Scientist: A tryptophan flanked by glycines sits in a helical stretch of the site on our target, a DUF3253 domain-containing protein from Hyphomicrobiales.

The target sequence is: MSKNATPEELEAAMLSLLEERGPGRTIGPADVAQAIGGNQPEGWGPLMQPVRKVAVRLMKEGRIVILRKGRPVDPDDFRGTYRLALSPIPDPPG

The starting minibinder, 84 residues long, is: DDEDEEEEDERAERAAIARALAQLQGKIRIFRRMLNREGEFPNSRTRRRIRRYYRGLLRALYYLLQFYLNNDDDDDDDDDDDDD

Co-folded model of the target and the binder:
Amino acid sequence: MSKNATPEELEAAMLSLLEERGPGRTIGPADVAQAIGGNQPEGWGPLMQPVRKVAVRLMKEGRIVILRKGRPVDPDDFRGTYRLALSPIPDPPG
Amino acid sequence: DDEDEEEEDERAERAAIARALAQLQGKIRIFRRMLNREGEFPNSRTRRRIRRYYRGLLRALYYLLQFYLNNDDDDDDDDDDDDD
């Protein structure tokens, strides 16, 4: 049973879940972790840290925002629980 | 109504993390006791598999606790001055 989750897999799951929810809605990091790591806590729990790292990178790229109490965080300096949402900026040219 | 759905999602996530923490703590207690009896495994391959699984439980617990506990302590102090 594979336990290897790459940053690319986590990114794809995160963006897919956000697109499914649509603008104006949020997801949590546990939703992303469970999508890759399964339902057992020993599988998804360790993914919470890699998910956070992917979220920070994507926010710095302008693709998502990390929210606490409904407000965007400083991606280099935040603590505690958070939610994820699609960035309100326009889509980049393809 | 949108706020209610977001609150429900946050509550569900918090409940899932709390349930995961309880499950991990129970599994850790059991497997720690097994490993303390190191000389009673049927073979070394079985012992290594159990030790590896136990280390995975510890890692999962550690990261979930850091995520869960750090949130509660920091948020309460920042909101006290909202009465201006």
């Amino acid at each position: 049973m594979s336990k290897n989750a790459t940053p690319e897999e986590l990114e794809a799951a995160m963006l897919s879940l956000l697109e499914e929810r649509g603008p104006g809605r949020t997801i949590g990091p546990a939703d992303v972790a469970q999508a890759i790591g399964g339902n057992q806590p020993e599988g998804w729990g360790p993914l919470m840290q890699p998910v956070r790292k992917v979220a920070v990178r994507l926010m710095k790229e302008g693709r998502i925002v990390i929210l606490r109490k409904g407000r965007p965080v400083d991606p280099d300096d935040f603590r505690g629980t958070y939610r994820l949402a699609l960035s309100p900026i326009p889509d980049p040219p393809g | 109504d949108d706020e209610d759905e977001e609150e429900e999602d946050e509550r569900a996530e918090r409940a899932a993390i709390a349930r995961a923490l309880a499950q991990l703590q129970g599994k850790i207690r059991i497997f720690r006791r097994m490993l303390n009896r190191e000389g009673e495994f049927p073979n070394s391959r079985t012992r290594r598999r159990i030790r590896r699984y136990y280390r995975g439980l510890l890692r999962a617990l550690y990261y979930l606790l850091q995520f869960y506990l750090n949130n509660d302590d920091d948020d309460d102090d920042d909101d006290d001055d909202d009465d201006d």

How is each step judged?

Colleague: Against the baseline, the best design so far. All structures and outcomes are computed, and no experiment confirms them.

Scientist: The first step is E6S/A16M/R59F/A60W. Binder E6 forms a salt bridge with target R25 and hydrogen bonds with T26. A16 grazes target Q34 and W44, A60 rests on target P46, and R59 has no steady partner.

Colleague: The calculation strongly disfavors it and cannot place the binder reliably. Lost polar bonds or crowding at the alanine sites could be responsible.

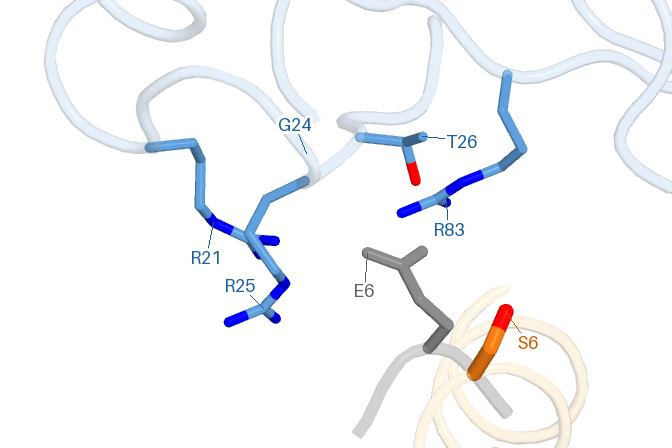
E6S laid onto the earlier pose near target R25 and T26, with the old side chain gray, the new one orange and target residues blue. These views use one predicted model apiece and draw its polar contacts as dashes; some don't hold up in repeat predictions, and the text doesn't count them.

Scientist: What about R49E/F67Y? Binder R49 makes no lasting contact, while F67 lies against target P29, M48, T81 and Y82.

Colleague: This is predicted to bind better and becomes the baseline. Y67 keeps those partners and adds a hydrogen bond to the backbone of target Y82. That plausibly helps, though E49, still without a partner, could contribute through overall charge.

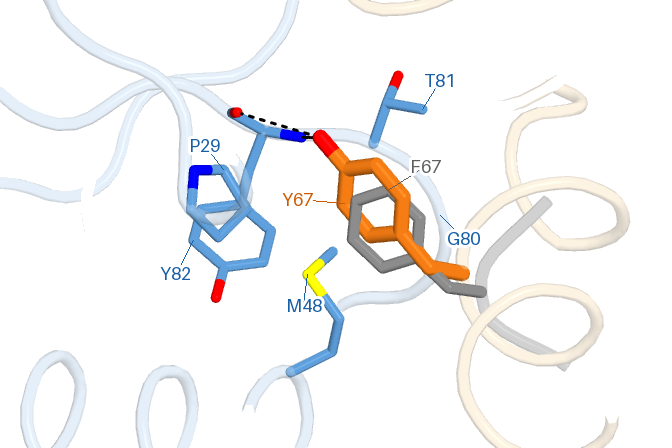
F67Y beside target P29, M48, T81 and Y82.

Scientist: Next is D9E/R14H/N71L. Binder D9 pairs with target R21 and R25, while R14 and N71 brush target T81 and G80, respectively.

Colleague: Predicted binding is about the same, so the baseline stays. In a shifted pose, L71 settles against target G80 and T81, but E9 lacks the old salt bridges. Gains and losses may cancel.

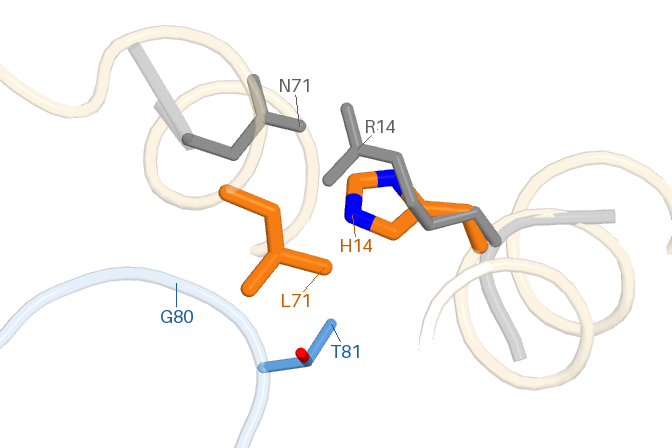
N71L and R14H near target G80 and T81, with the old binder laid onto the new pose.

Scientist: And L24M/K27R/L57H/N71Y? Binder L24, K27 and L57 all meet target E42, the lysine through a salt bridge. L24 also touches target P41, K27 hydrogen-bonds to target Q40, and N71 skims target G80.

Colleague: These changes are predicted to destabilize the complex greatly, leaving its arrangement uncertain. Disturbing several neighbors of target E42 at once is a likely cause.

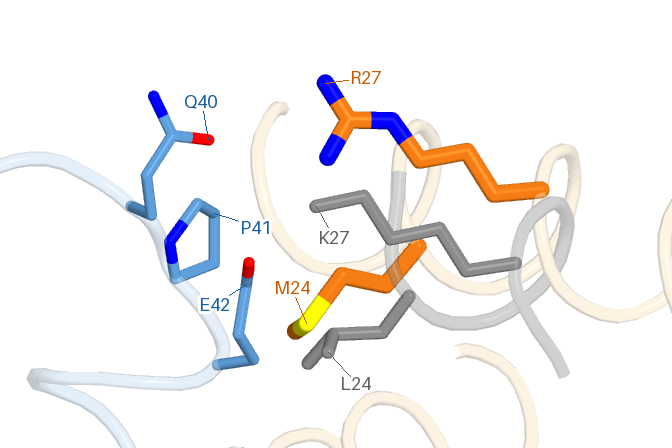
K27R and L24M with target Q40, P41 and E42.

Scientist: How does E5Q/E10R/R14S fare? Binder E5 pairs with target R25, E10 leans on target R83, and R14 just reaches target T81.

Colleague: The calculation is essentially indifferent, and nothing is kept. Q5 touches target R25 without the salt bridge, R10 makes only glancing contacts, and S14 makes no steady ones. These side chains seem to contribute little in this design.

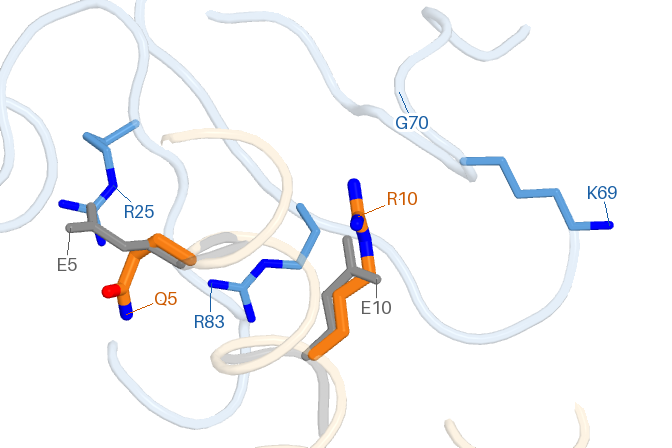
E10R and E5Q near target R25, K69, G70 and R83.

Scientist: Take E13D/A20R. Binder E13 has a salt bridge to target R83, and A20 nestles against target P41 and W44.

Colleague: The pair is predicted to bind far worse, with no dependable placement. Arginine may be too bulky for the space alanine occupies, but this step cannot separate that from shortening the acid.

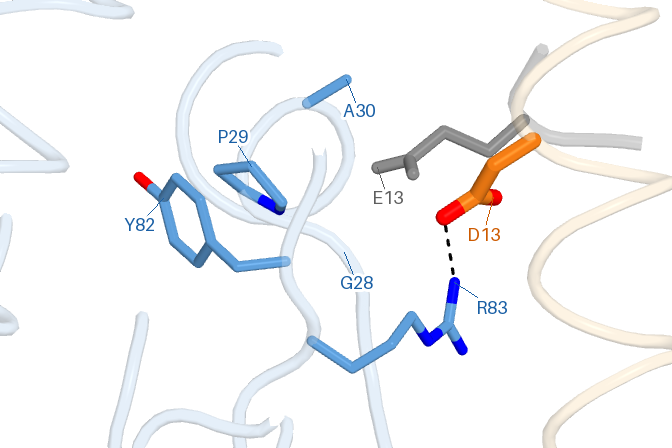
E13D beside target G28, P29, A30 and R83.

Scientist: What happens with G56Y/D73S/D83M? None of these binder positions has a steady contact.

Colleague: They are predicted to stabilize the complex, and all are carried forward. Y56 reaches target K3 and E42 and hydrogen-bonds to the E42 backbone. The pose shifts, with binder E10 gaining a bond to the backbone of target K69 and binder E13 losing its salt bridge. Since S73 and M83 remain unengaged, the tyrosine is the likeliest contributor, though it is not tested alone.

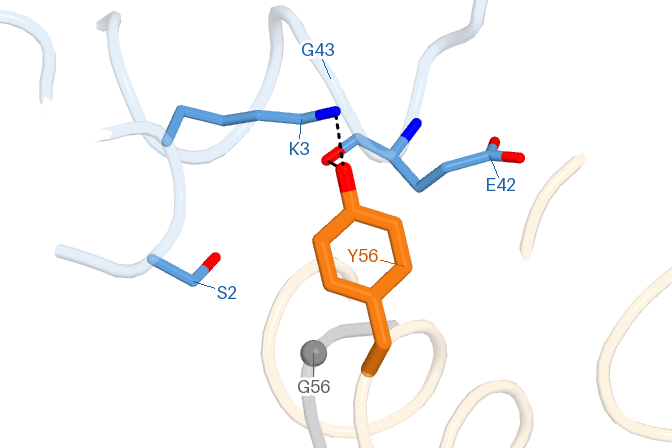
G56Y with target S2, K3, E42 and G43.

Scientist: Then E10Y/Y67V? Besides that backbone bond, binder E10 touches target T81. Y67 now lies along target M48 and Q49.

Colleague: That is heavily disfavored by the calculation. Y10 keeps target T81 but loses the hydrogen bond, and V67 retains only target M48. Valine probably covers too little surface, and the missing bond may add to the cost.

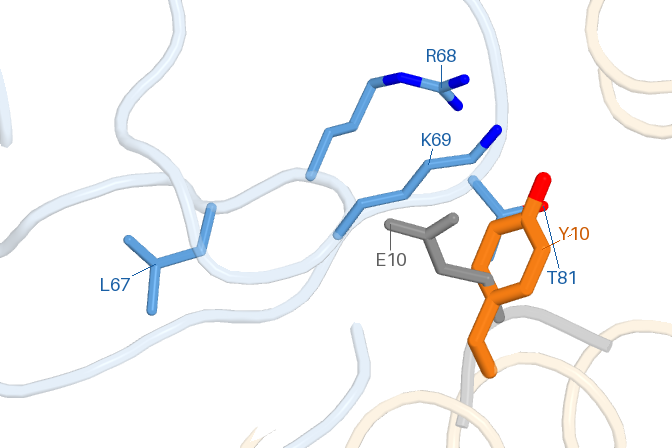
E10Y near target L67, R68, K69 and T81.

Scientist: Consider D9I/I17Q/L24I/N70E. Binder D9 contacts target R83, I17 meets target M48, and L24 covers target P41 and E42. N70 has no regular partner.

Colleague: It is predicted to bind much worse. I9 and I24 keep the same partners, Q17 only grazes target M48 and T81, and E70 brushes target R79. Binder E13 regains its salt bridge but loses its bond to the backbone of target A30. The contacts single out no clear cause.

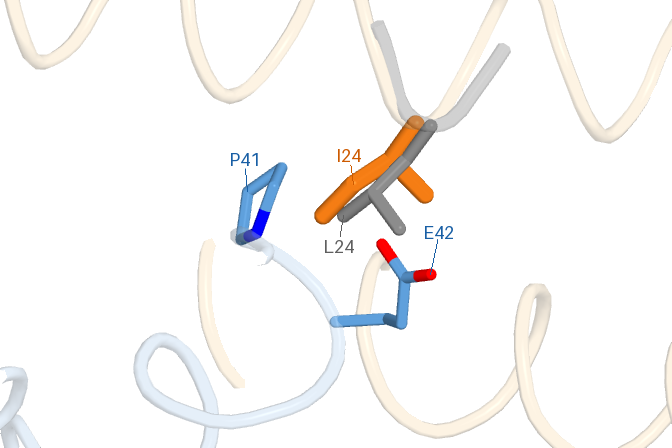
L24I against target P41 and E42.

Scientist: How about D9N/D74P? Binder D9 rests on target R83, and D74 is off the interface.

Colleague: The complex is predicted to be about as stable, so the baseline holds. N9 still meets target R83, and binder E6 gains a hydrogen bond to target T26. The charge at binder position 9 appears dispensable.

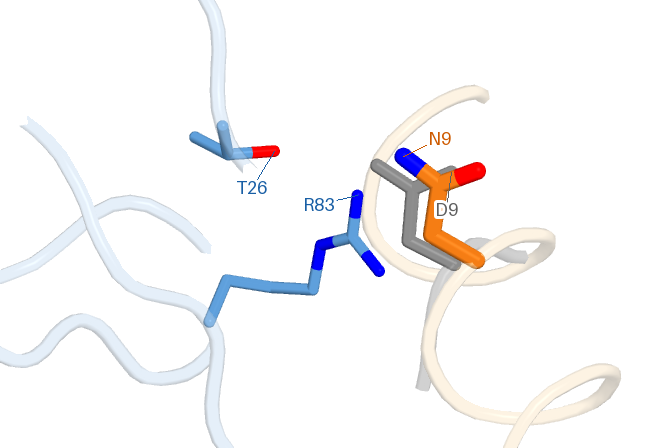
D9N near target T26 and R83.

Scientist: And Y56V/A60P? Binder Y56 engages target K3 and E42, while A60 sits against target E42 and P46.

Colleague: A large destabilization is predicted. The pose moves, and neither new residue holds a contact. Valine lacks tyrosine's reach and proline tends to distort helices, so either could be responsible.

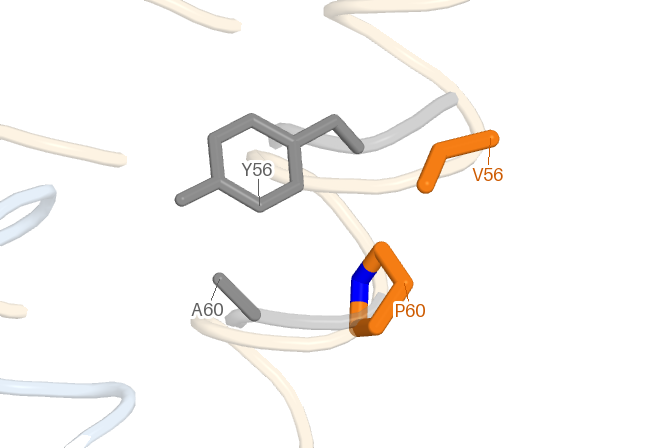
Y56V and A60P, with the old binder laid onto the new pose and no target residue near enough to draw.

Scientist: What about D9I/I17Q/L24I, leaving binder N70 alone? The old residues again touch target R83, M48, and P41 with E42, respectively.

Colleague: This is predicted to bind worse, though less severely than with N70E, suggesting that change adds a penalty. Both isoleucines keep their partners, but Q17 loses target M48, and binder E10 and E13 lose their bonds to the target backbone. Isoleucine's branching might subtly alter the fit at position 24, but the changes aren't separated.

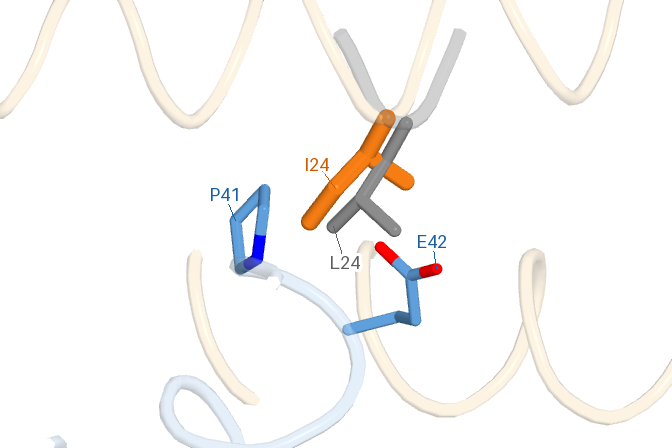
L24I beside target P41 and E42.

Scientist: Now E13Y/L24E. Binder E13 lies along target G28, P29 and A30, bonding to the A30 backbone. L24 covers target P41 and E42.

Colleague: The calculation disfavors this sharply and finds no convincing arrangement. A glutamate at binder position 24 could repel target E42, and tyrosine may be too large for position 13.

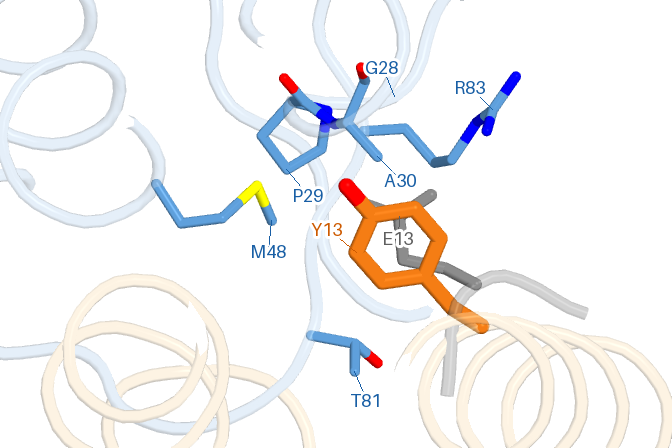
E13Y laid onto the earlier pose near target G28, P29, A30 and R83.

Scientist: What of E6L/Y67K/D82N? Binder E6 touches target G70, Y67 meets target M48 and Q49, and D82 has no consistent partner.

Colleague: Far worse binding is predicted, and the binder's position is unresolved. Lysine may be a poor substitute for a broad ring against target M48, which would fit the earlier valine result, though both come with other changes.

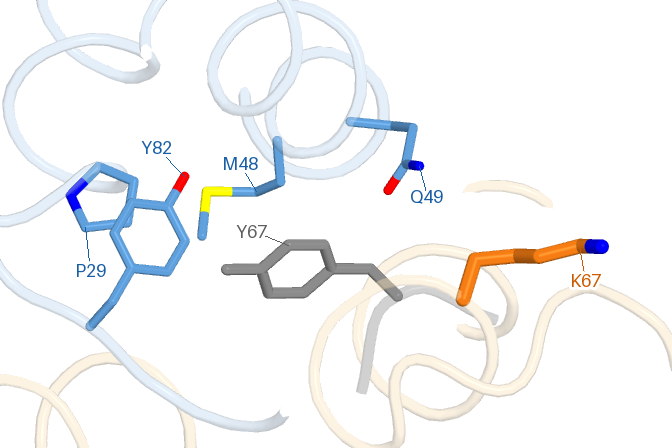
Y67K with target P29, M48, Q49 and Y82.

Scientist: Next comes D1S/D9I/I17Q/L64F. Binder D1 is unengaged, while D9, I17 and L64 touch target R83, M48 and G45, respectively.

Colleague: This set is favored by the calculation and becomes the baseline. F64 spans target W44 and G45, I9 keeps target R83, Q17 makes only faint contacts, and S1 stays free. Binder E13 recovers its salt bridge. Because D9I/I17Q also appears in disfavored sets, I suspect the aromatic contact with the tryptophan helps, although this design also retains L24 and adds D1S.

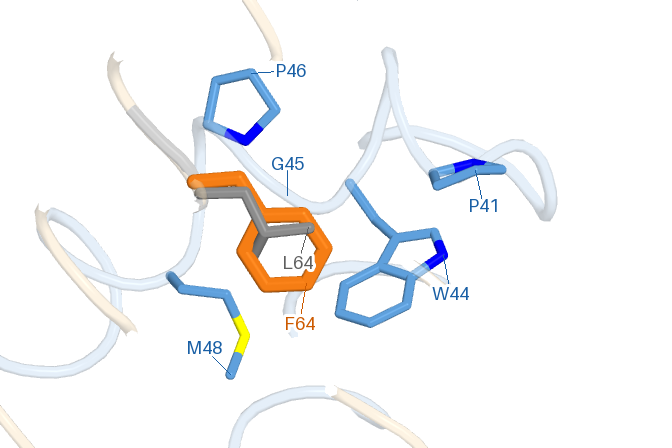
L64F near target W44, G45, P46 and M48.

Scientist: And Q17I/L24K/F64T? Binder Q17 skims target M48 and T81, L24 meets target P41 and E42, and F64 covers target W44 and G45.

Colleague: It is predicted to destabilize the complex severely, and no trustworthy pose emerges. Restoring isoleucine doesn't compensate, perhaps because binder positions 24 and 64 both trade nonpolar side chains for polar ones.

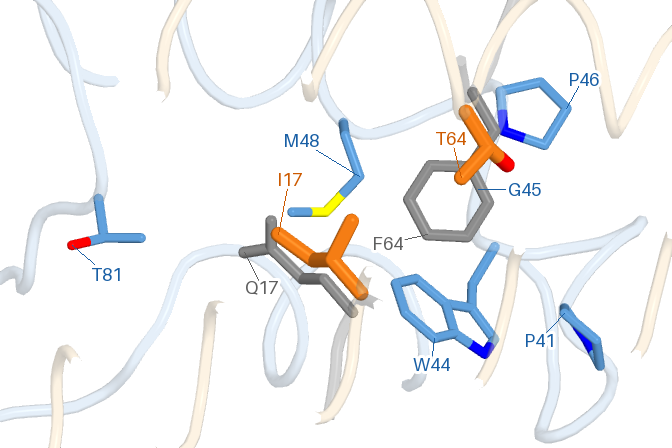
F64T and Q17I laid onto the earlier pose near target W44, G45, M48 and T81.

Scientist: How does E10N/A20P do? Binder E10 contacts target R68 and K69, bonding to the K69 backbone, and A20 faces target W44.

Colleague: The calculation strongly disfavors it, with no settled placement. Proline could kink the binder's first helix beside the tryptophan, while asparagine may be too short to keep the backbone bond.

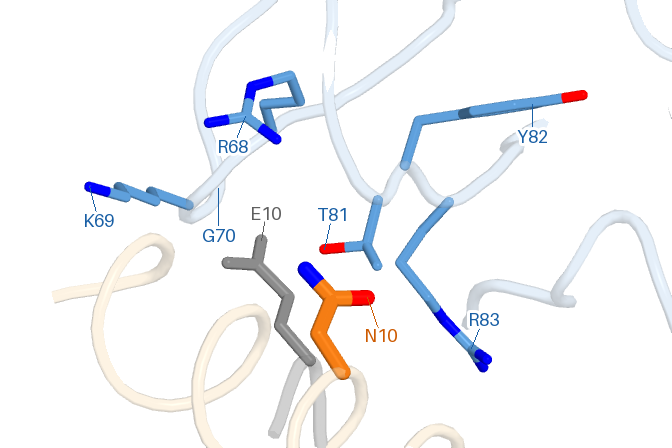
E10N laid onto the earlier pose beside target R68, K69 and T81.

Scientist: Then Y56R/L57R/F64M? Binder Y56 and L57 both lie against target E42, with Y56 bonding to its backbone. F64 touches target W44 and G45.

Colleague: This is predicted to bind much worse, and its contacts can't be read reliably. Arginines might seem suited to a glutamate, but charge apparently doesn't replace the fit of the aromatic and leucine side chains.

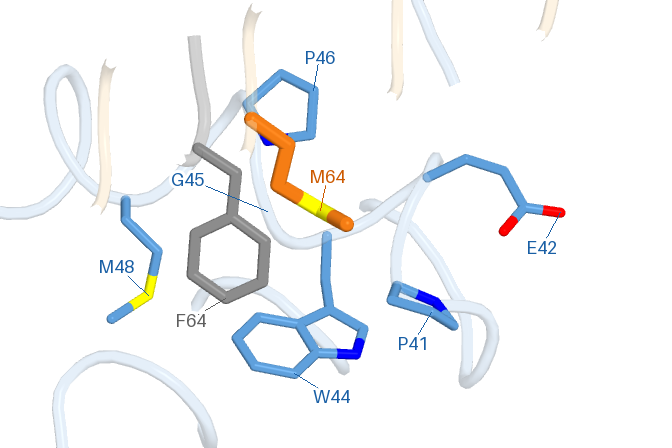
F64M laid onto the earlier pose near target E42, W44 and G45.

Scientist: What about E6A/E13D? Binder E6 touches target K69 and G70, and E13 pairs with target R83.

Colleague: These changes are predicted to stabilize the complex, and both are kept. A6 still meets target K69, and D13 preserves the salt bridge. Binder E10 gains target T81, and binder Q17 settles onto target M48. Smaller side chains may let the helix sit more snugly. Aspartate's acceptance here also points toward A20R as the earlier problem, although the baseline differs.

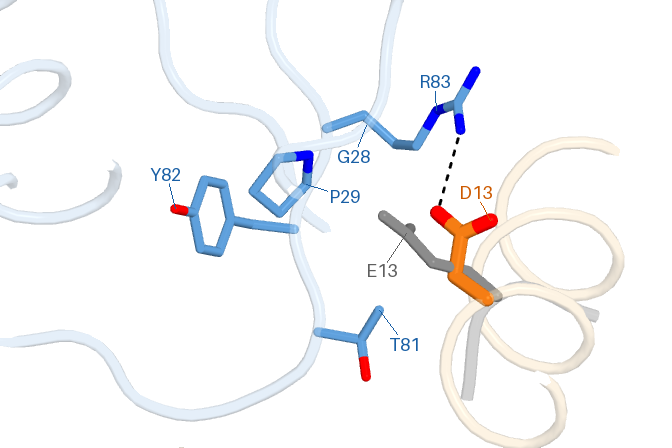
E13D with target G28, P29, T81 and R83.

Scientist: Which design is best overall?

Colleague: That one, which is predicted to bind far better than the start. It carries D1S/E6A/D9I/E13D/I17Q/R49E/G56Y/L64F/F67Y/D73S/D83M, and its modelled interface is confident.

Its sequence is: SDEDEAEEIERADRAAQARALAQLQGKIRIFRRMLNREGEFPNSRTRREIRRYYRYLLRALYYFLQYYLNNDSDDDDDDDDDMD

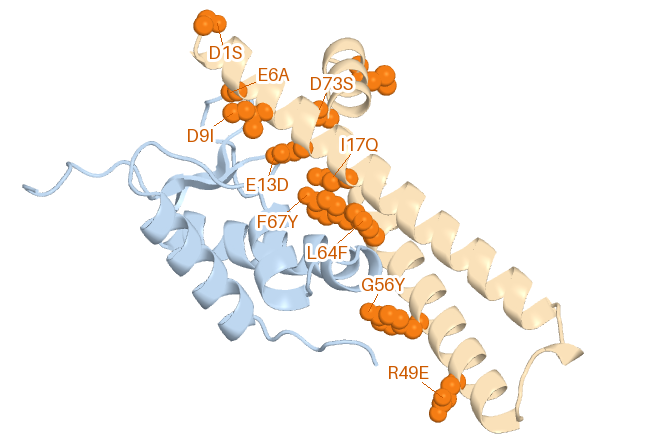
The whole final complex, with the target pale blue, the binder pale orange and side chains that differ from the start as orange spheres.

Scientist: So what does this target want from a binder?

Colleague: The predictions favor aromatic side chains along the binder's second helix: Y56 against target E42 and its backbone, F64 over target W44 and G45, and Y67 along target M48, Q49 and R52. They also favor surrounding target E42 with binder leucines at 24 and 57, a salt bridge from K27 and a hydrogen bond from Y53.

On the first helix, the preferred design offers acids to the target's basic patch, with E10 at target R68 and K69, and D13 paired with target R83. It keeps small alanines at binder positions 20 and 60, facing target W44 and P46, while position 9 is more tolerant.

The calculation argues against prolines or bulky residues at those alanine sites, charges in place of the leucines, and loss of the aromatic rings. Because the changes come in groups, each of these preferences remains an inference.